The target is a DUF447 family protein from Planctomycetota.

Target sequence: MILESLVTSVNANGEVNVAPMGPVVDREITTIELRPFKTSTTHGNLRATSRAVVHVTDDVLMIARAAIGRIEPPVREIEGGWFVLENASRWFAIEVVAWNDDPQRPTAECAIVRQGSGPPFFGLNRAKHAVIEAAILATRTHLIPAAEIAADLERLRVLIDKTGGAQEHEAFELLRASIAQQVG

Starting binder sequence: SAEELLFNFLWDEFIKASAKNQGKKVREEVYKKFKKVAKKQGFKSEKEIKKLFDKILRKVIKEMDFNGEHQQ

In silico complex, binder last:
Amino acid sequence: MILESLVTSVNANGEVNVAPMGPVVDREITTIELRPFKTSTTHGNLRATSRAVVHVTDDVLMIARAAIGRIEPPVREIEGGWFVLENASRWFAIEVVAWNDDPQRPTAECAIVRQGSGPPFFGLNRAKHAVIEAAILATRTHLIPAAEIAADLERLRVLIDKTGGAQEHEAFELLRASIAQQVG
Amino acid sequence: SAEELLFNFLWDEFIKASAKNQGKKVREEVYKKFKKVAKKQGFKSEKEIKKLFDKILRKVIKEMDFNGEHQQ
Repeated sequence: MILESLVTSVNANGEVNVAPMGPVVDREITTIELRPFKTSTTHGNLRATSRAVVHVTDDVLMIARAAIGRIEPPVREIEGGWFVLENASRWFAIEVVAWNDDPQRPTAECAIVRQGSGPPFFGLNRAKHAVIEAAILATRTHLIPAAEIAADLERLRVLIDKTGGAQEHEAFELLRASIAQQVG
Repeated sequence: SAEELLFNFLWDEFIKASAKNQGKKVREEVYKKFKKVAKKQGFKSEKEIKKLFDKILRKVIKEMDFNGEHQQ
């Protein structure tokens, strides 16, 4: 299964990176694989320090911001050098225990060394899912034709309008504006 | 095997590419490089190569994970 997540990682200098990712997990989240692009900051941090935190979060505005730029949200450091997003509903501090040797698609096999919980997850909401889809489109403007992206955004706007609150409307507009700037 | 080589080529080009400039320009630049590699692999016509590019690019999109960092 794929968990749509925010992942924090740390470089050798203690600098924290926050990025949206889709870790591969089982239903109970007892096994975690990370598949960072080899060009990503997360990949470099995992190679350097082997530490990351995988978050279960409903904060789609933070996901949207992290998808289109660098963010520095509040984090809590826990013993051993993991950095937790305090508003996440669940979090999993991991260590990389093995790498897949494929140089194109590096896969980190992770061990969960600590986990915890925070505020309850909101639940299912179509606007929150529409923000995730729009965030993915915002990372693929070089792959997907602009007309196709525009059609998808129009379809997603209906979900935002029907079921979104202020956070979902703000996140969707942020992503729409970013896409317009990238393709314009 | 030729399709596998071309898939790996597109994968590498697009994870290296920045979308910050203009997505259409990036696609056009990658297609020019793809066309050269495809001709070296024995594909003959531009119509055939364009169809192959579109087919393989859809496979790349389908297999590509959500990762916001390559936008930086």

All structures and binding outcomes here are computed predictions, not experimental measurements.

Do I61Y and F66I together improve recognition of the target?

Result: No, predicted recognition worsens. The binder's Phe66 lies against target Pro20, Ile63, Ala67, Ala135 and Ile136, and the smaller isoleucine keeps only Pro20 and Ile136 while adding Met21. Tyr61 extends the packing around target Leu143 but loses a backbone hydrogen bond to Arg140. Either mutation could be responsible. The starting design remains the incumbent, the best so far.

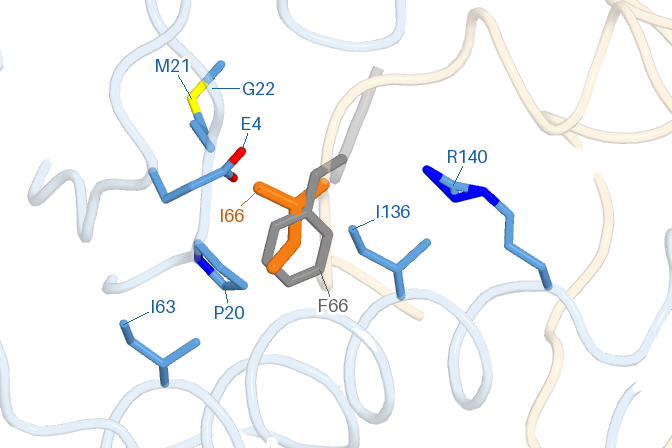
F66I near target Pro20, Met21, Ile63 and Ile136, with the old side chain gray, the new one orange and target residues blue. Only one of the repeated predictions is pictured each time, with dashes for its possible hydrogen bonds; some don't hold up in repeat predictions, and the text doesn't count them.

Is binding diminished in the variant carrying M64Y and N67Q?

Result: No, predicted binding is about the same. Tyr64 adds a hydrogen bond to target His142, and Gln67 reaches the backbone of target Arg35 and Phe37. Losses elsewhere, including the bond from binder Glu69 to target Asn17, may offset these gains. Neither mutation is kept.

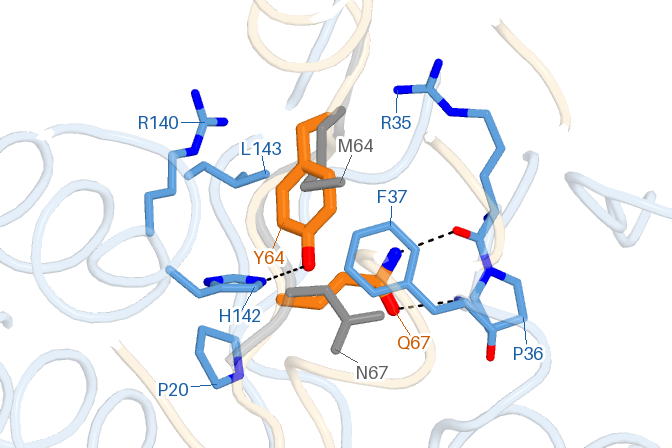
N67Q and M64Y beside target Arg35, Phe37, His142 and Leu143.

If F14Q were adopted, would it be worth keeping?

Result: No, modelled binding declines. In the binder's first helix, Phe14 rests on target His142 and Leu143. Glutamine retains the backbone hydrogen bond to His142 but no longer packs against it, and neighboring binder Ile15 loses its bond to target Thr39. A broad, nonpolar ring seems to suit this surface better than an amide.

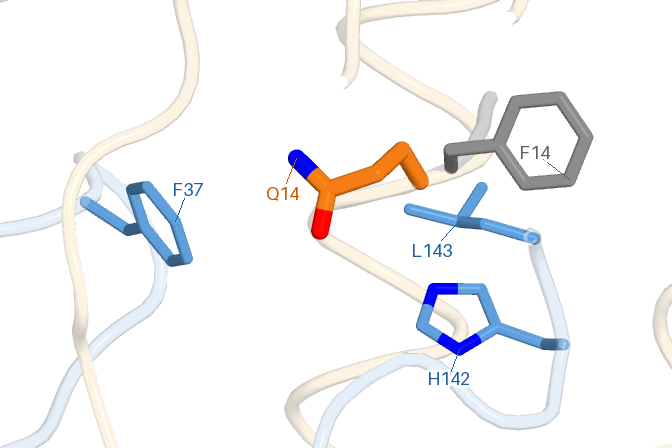
F14Q with target Phe37, His142 and Leu143.

Would you call the G23A variant a gain or a loss?

Result: A predicted gain, and it becomes the incumbent. Gly23, in the binder's second helix, only grazes the target. Alanine settles against target Thr141 and forms a backbone hydrogen bond with Gln182, while binder Leu57 comes to touch target Leu143. The methyl group plausibly fills a small gap and steadies the helix.

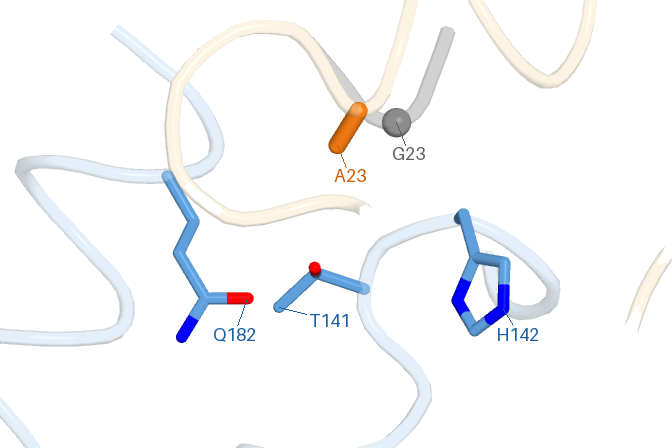
G23A with target Thr141, His142 and Gln182.

Does F66L confer improved recognition?

Result: No, computed recognition worsens. Leucine holds no lasting contact with the target, whereas phenylalanine covers the nonpolar patch around target Pro20, Ile63 and Ile136. Both smaller replacements at this position have given up packing, which suggests that the patch needs the ring's size and shape as well as its hydrophobicity.

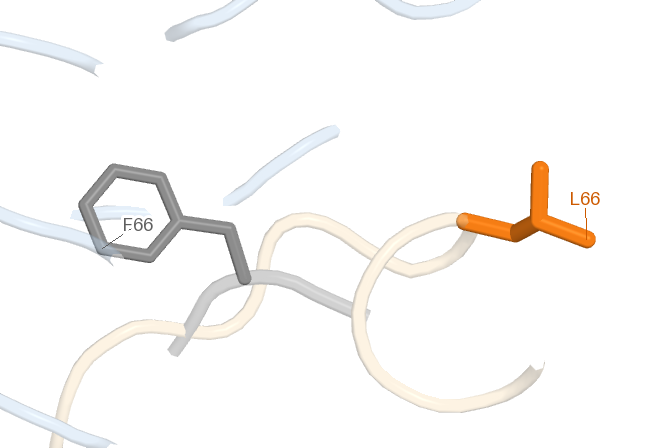
F66L, with the old binder laid onto the new pose and no target residue near enough to draw.

Is binding diminished by M64Y alone?

Result: Yes, it is predicted to be diminished. Like the binder's Met64, tyrosine lies against target Phe37, Arg140 and Leu143 and keeps the backbone bond to Arg140. The bulkier side chain gains no partner, and binder Leu57 slips off target Leu143, but the contacts do not clearly explain the decline.

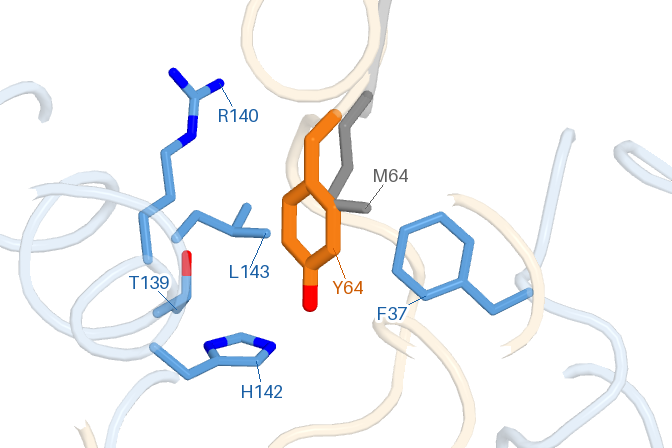
M64Y among target Phe37, Arg140, His142 and Leu143.

Would D12Y be worth keeping?

Result: No, predicted binding declines. Asp12, on the binder's first helix, makes a salt bridge with target Lys38 and a hydrogen bond with Gln104. Tyrosine forfeits both and merely brushes target Thr39. A short, negative side chain appears better matched to this polar spot.

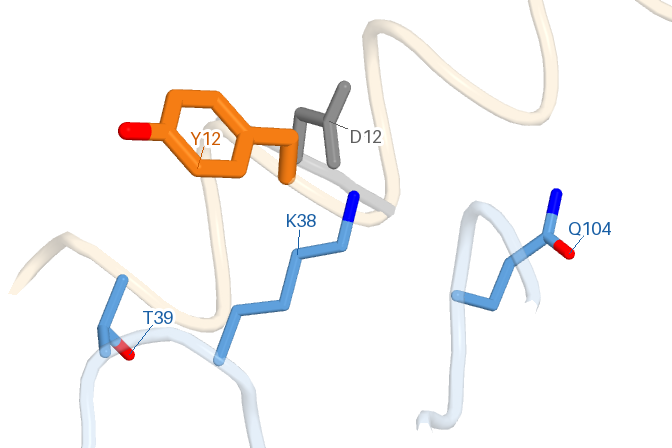
D12Y with target Lys38, Thr39 and Gln104.

Is the variant combining W11L and E63H a gain or a loss, in your view?

Result: A large predicted loss. The binder's Trp11 spans target Phe37, Gln104 and Arg105, while leucine reaches only Gln104. His63 replaces binder Glu63's salt bridge to Arg105 with a backbone hydrogen bond. Binder Asn8 and Asp12 also lose bonds to Gln104. The hold on this target loop seems to weaken at several points, though the two mutations cannot be judged separately.

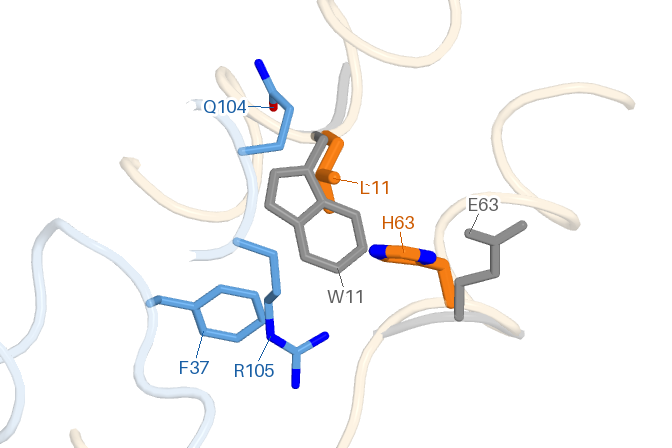
W11L and E63H near target Phe37, Gln104 and Arg105.

Do R58E and D65R confer improved recognition?

Result: No, modelled recognition worsens. Each reverses a charge in a salt bridge. Binder Arg58 pairs with target Glu148, but glutamate finds no stable partner. Binder Asp65 pairs with target Arg35, whereas arginine touches target Ile2 and puts a positive charge beside Arg35. Either mismatch could account for the decline.

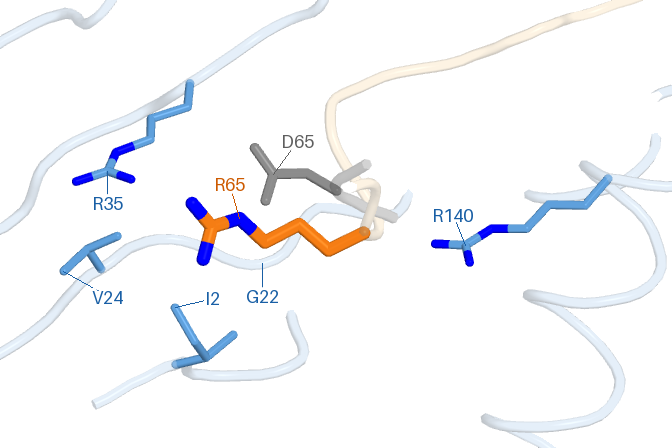
D65R with target Ile2, Arg35 and Arg140.

Is binding diminished in the variant with I15L and I61Q?

Result: Yes, computed binding is diminished. Leu15 still touches target Phe37, Lys38 and Thr39 but loses the backbone hydrogen bond to Thr39. Gln61 preserves isoleucine's contacts and adds a bond to the backbone of target Leu143. The cost may lie in the lost bond or in setting a polar group against target Leu143 and Ile144.

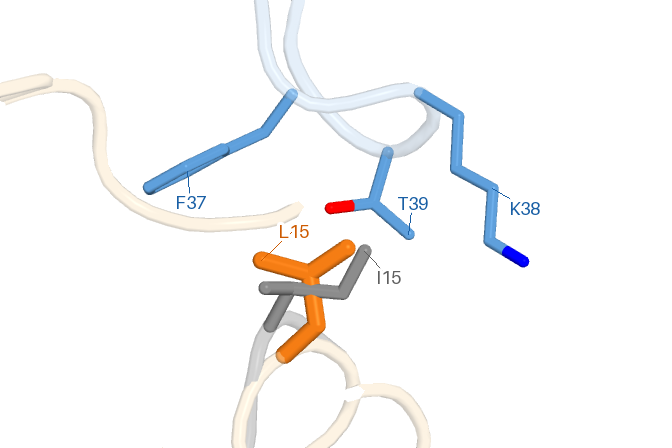
I15L against target Phe37, Lys38 and Thr39.

If D65P and E69D were adopted, would they be worth keeping?

Result: Yes, predicted binding improves, and both join G23A in the incumbent. Pro65 trades the salt bridge with target Arg35 for packing against Arg35 and Phe37, and may stiffen the binder's terminal loop. The shorter Asp69 keeps hydrogen bonds to target Asn17 and Thr42, drops one to Ser40 and gains one to the Thr41 backbone. The credit belongs to the pair, which prevails even though binder Glu63 also loses its salt bridge to target Arg105.

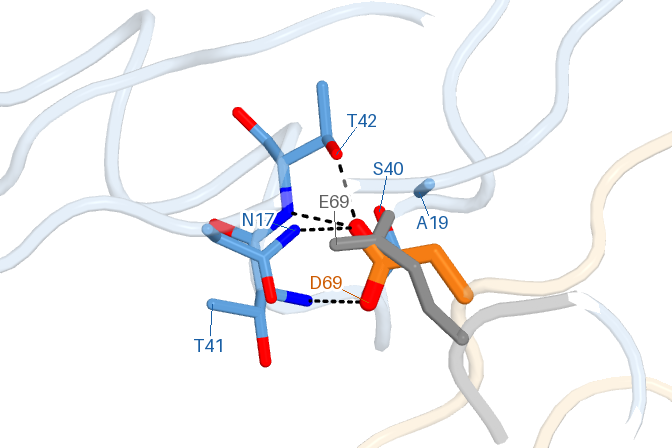
E69D with target Asn17, Ala19, Ser40, Thr41 and Thr42.

Would you judge M64Y with G68A a gain or a loss?

Result: A predicted loss. Tyr64 adds packing on target Arg140 and Leu143 and a hydrogen bond to His142. Ala68 exchanges glycine's backbone bond to target Pro20 for packing on Pro20 and Ala67. Meanwhile binder Leu57 leaves target Leu143, as it does with M64Y alone, and binder Pro65 leaves target Arg35. The ring may be displacing its neighbors.

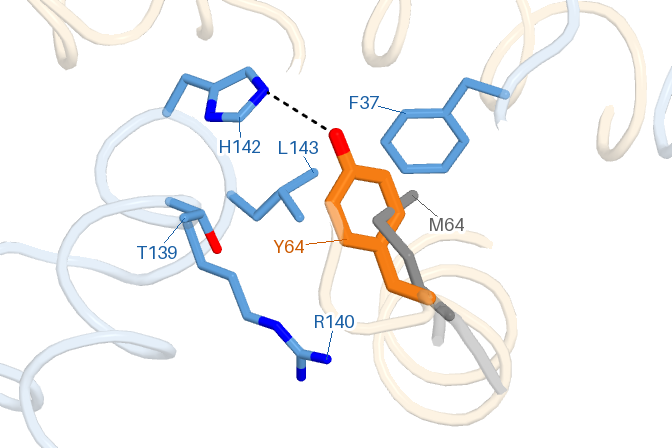
M64Y beside target Phe37, Thr139, Arg140, His142 and Leu143.

Does N67Q by itself improve recognition?

Result: No, predicted recognition is essentially unaffected, so the incumbent stands. The binder's Asn67 touches only target Phe37. Glutamine also reaches Met21 and Pro36, and bonds to Ser40 and the backbone of Arg35 and Phe37. Perhaps the price of stripping water from these polar groups cancels the benefit.

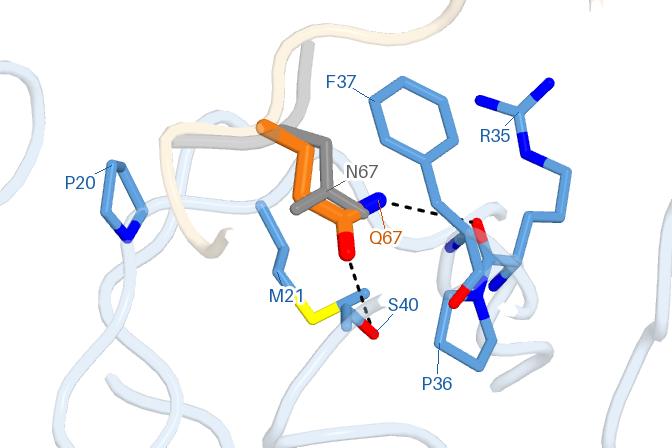
N67Q with target Met21, Arg35, Pro36, Phe37 and Ser40.

Is binding diminished in the Q71N variant?

Result: No, modelled binding is about level, and the mutation is not kept. Near the binder's C-terminus, Gln71 hardly meets target Thr39, while asparagine hydrogen-bonds to it. Binder Leu57 loses touch with target Leu143. A bond on a presumably mobile tail may be worth little.

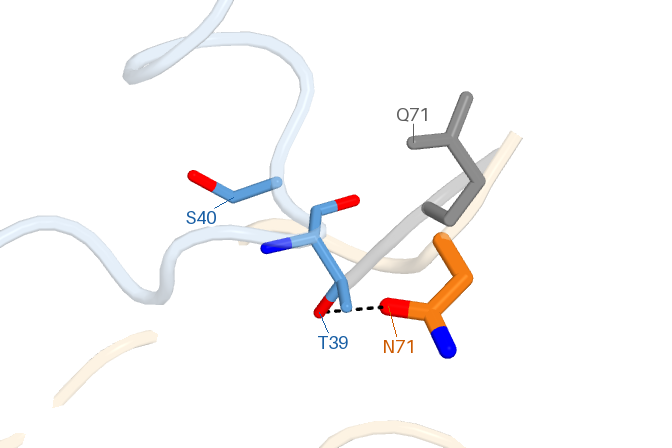
Q71N with target Thr39 and Ser40.

Would G68A alone be worth keeping?

Result: Not especially; computed binding barely changes, and glycine stays. Alanine again swaps the backbone bond to target Pro20 for packing on Pro20 and Ala67, apparently an even trade. This points to tyrosine as the likelier cause of the loss when M64Y and G68A are combined.

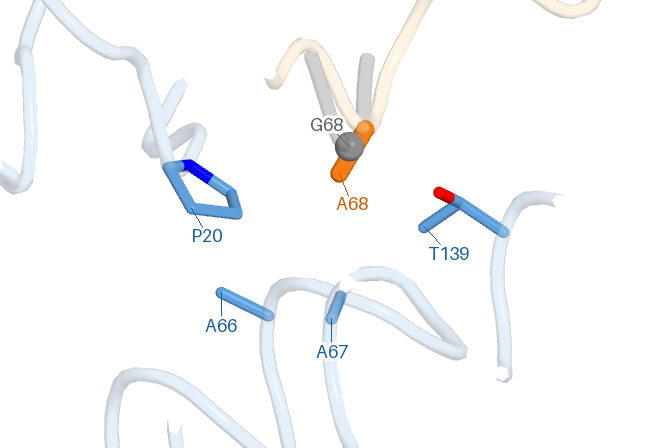
G68A near target Pro20, Ala66, Ala67 and Thr139.

In your view, is L57W a gain or a loss?

Result: A predicted loss. Leu57, in the binder's third helix, rests on target Leu143. Tryptophan keeps that contact, bonds to the Leu143 backbone and reaches target Pro145. These contacts do not explain the decline, although so large a ring could strain the binder's own packing.

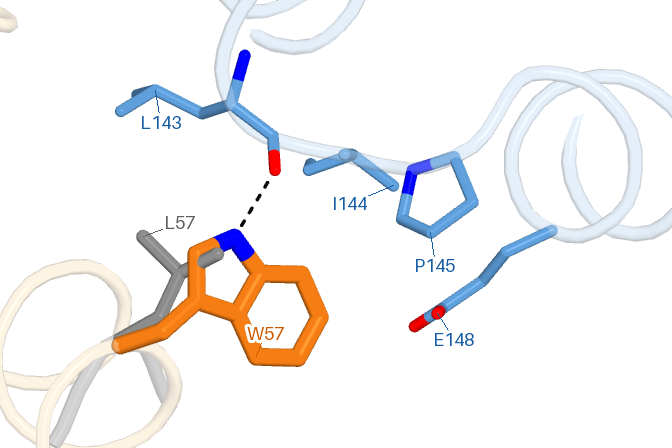
L57W with target Leu143, Ile144, Pro145 and Glu148.

The best design overall carries G23A, D65P and E69D. It is predicted to bind far better than the start, with a confidently modelled interface.

Final binder sequence: SAEELLFNFLWDEFIKASAKNQAKKVREEVYKKFKKVAKKQGFKSEKEIKKLFDKILRKVIKEMPFNGDHQQ

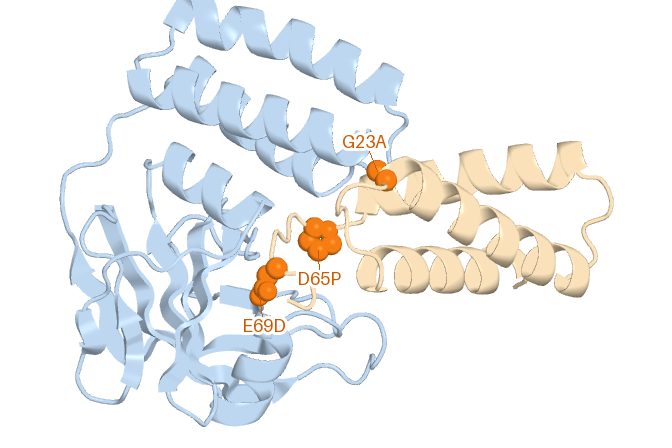
The final complex, with the target pale blue, the binder pale orange and side chains that differ from the start as orange spheres.

What, then, does this target want? The predictions favor aromatic rings at binder position 66, on the nonpolar patch around target Pro20 and Ile136, and at position 14, against target His142 and Leu143. They favor alanine at 23 beside target Thr141, aspartate at 12 facing target Lys38, and the pairing of Pro65 with Asp69, whose carboxylate sits by target Asn17 and Thr42. Binder Met64 and Leu57 are best left at their present size. The binder's Trp11, Ile15, Arg58, Ile61 and Glu63 also seem worth preserving, though each is changed only alongside another mutation.

The predictions disfavor shrinking the rings at 14 and 66, putting bulky aromatics at 12, 57 or 64, and reversing the charges that face target Arg35 and Glu148 together. Binder positions 67, 68 and 71 tolerate the modest changes tried, but extra contacts there bring no predicted gain.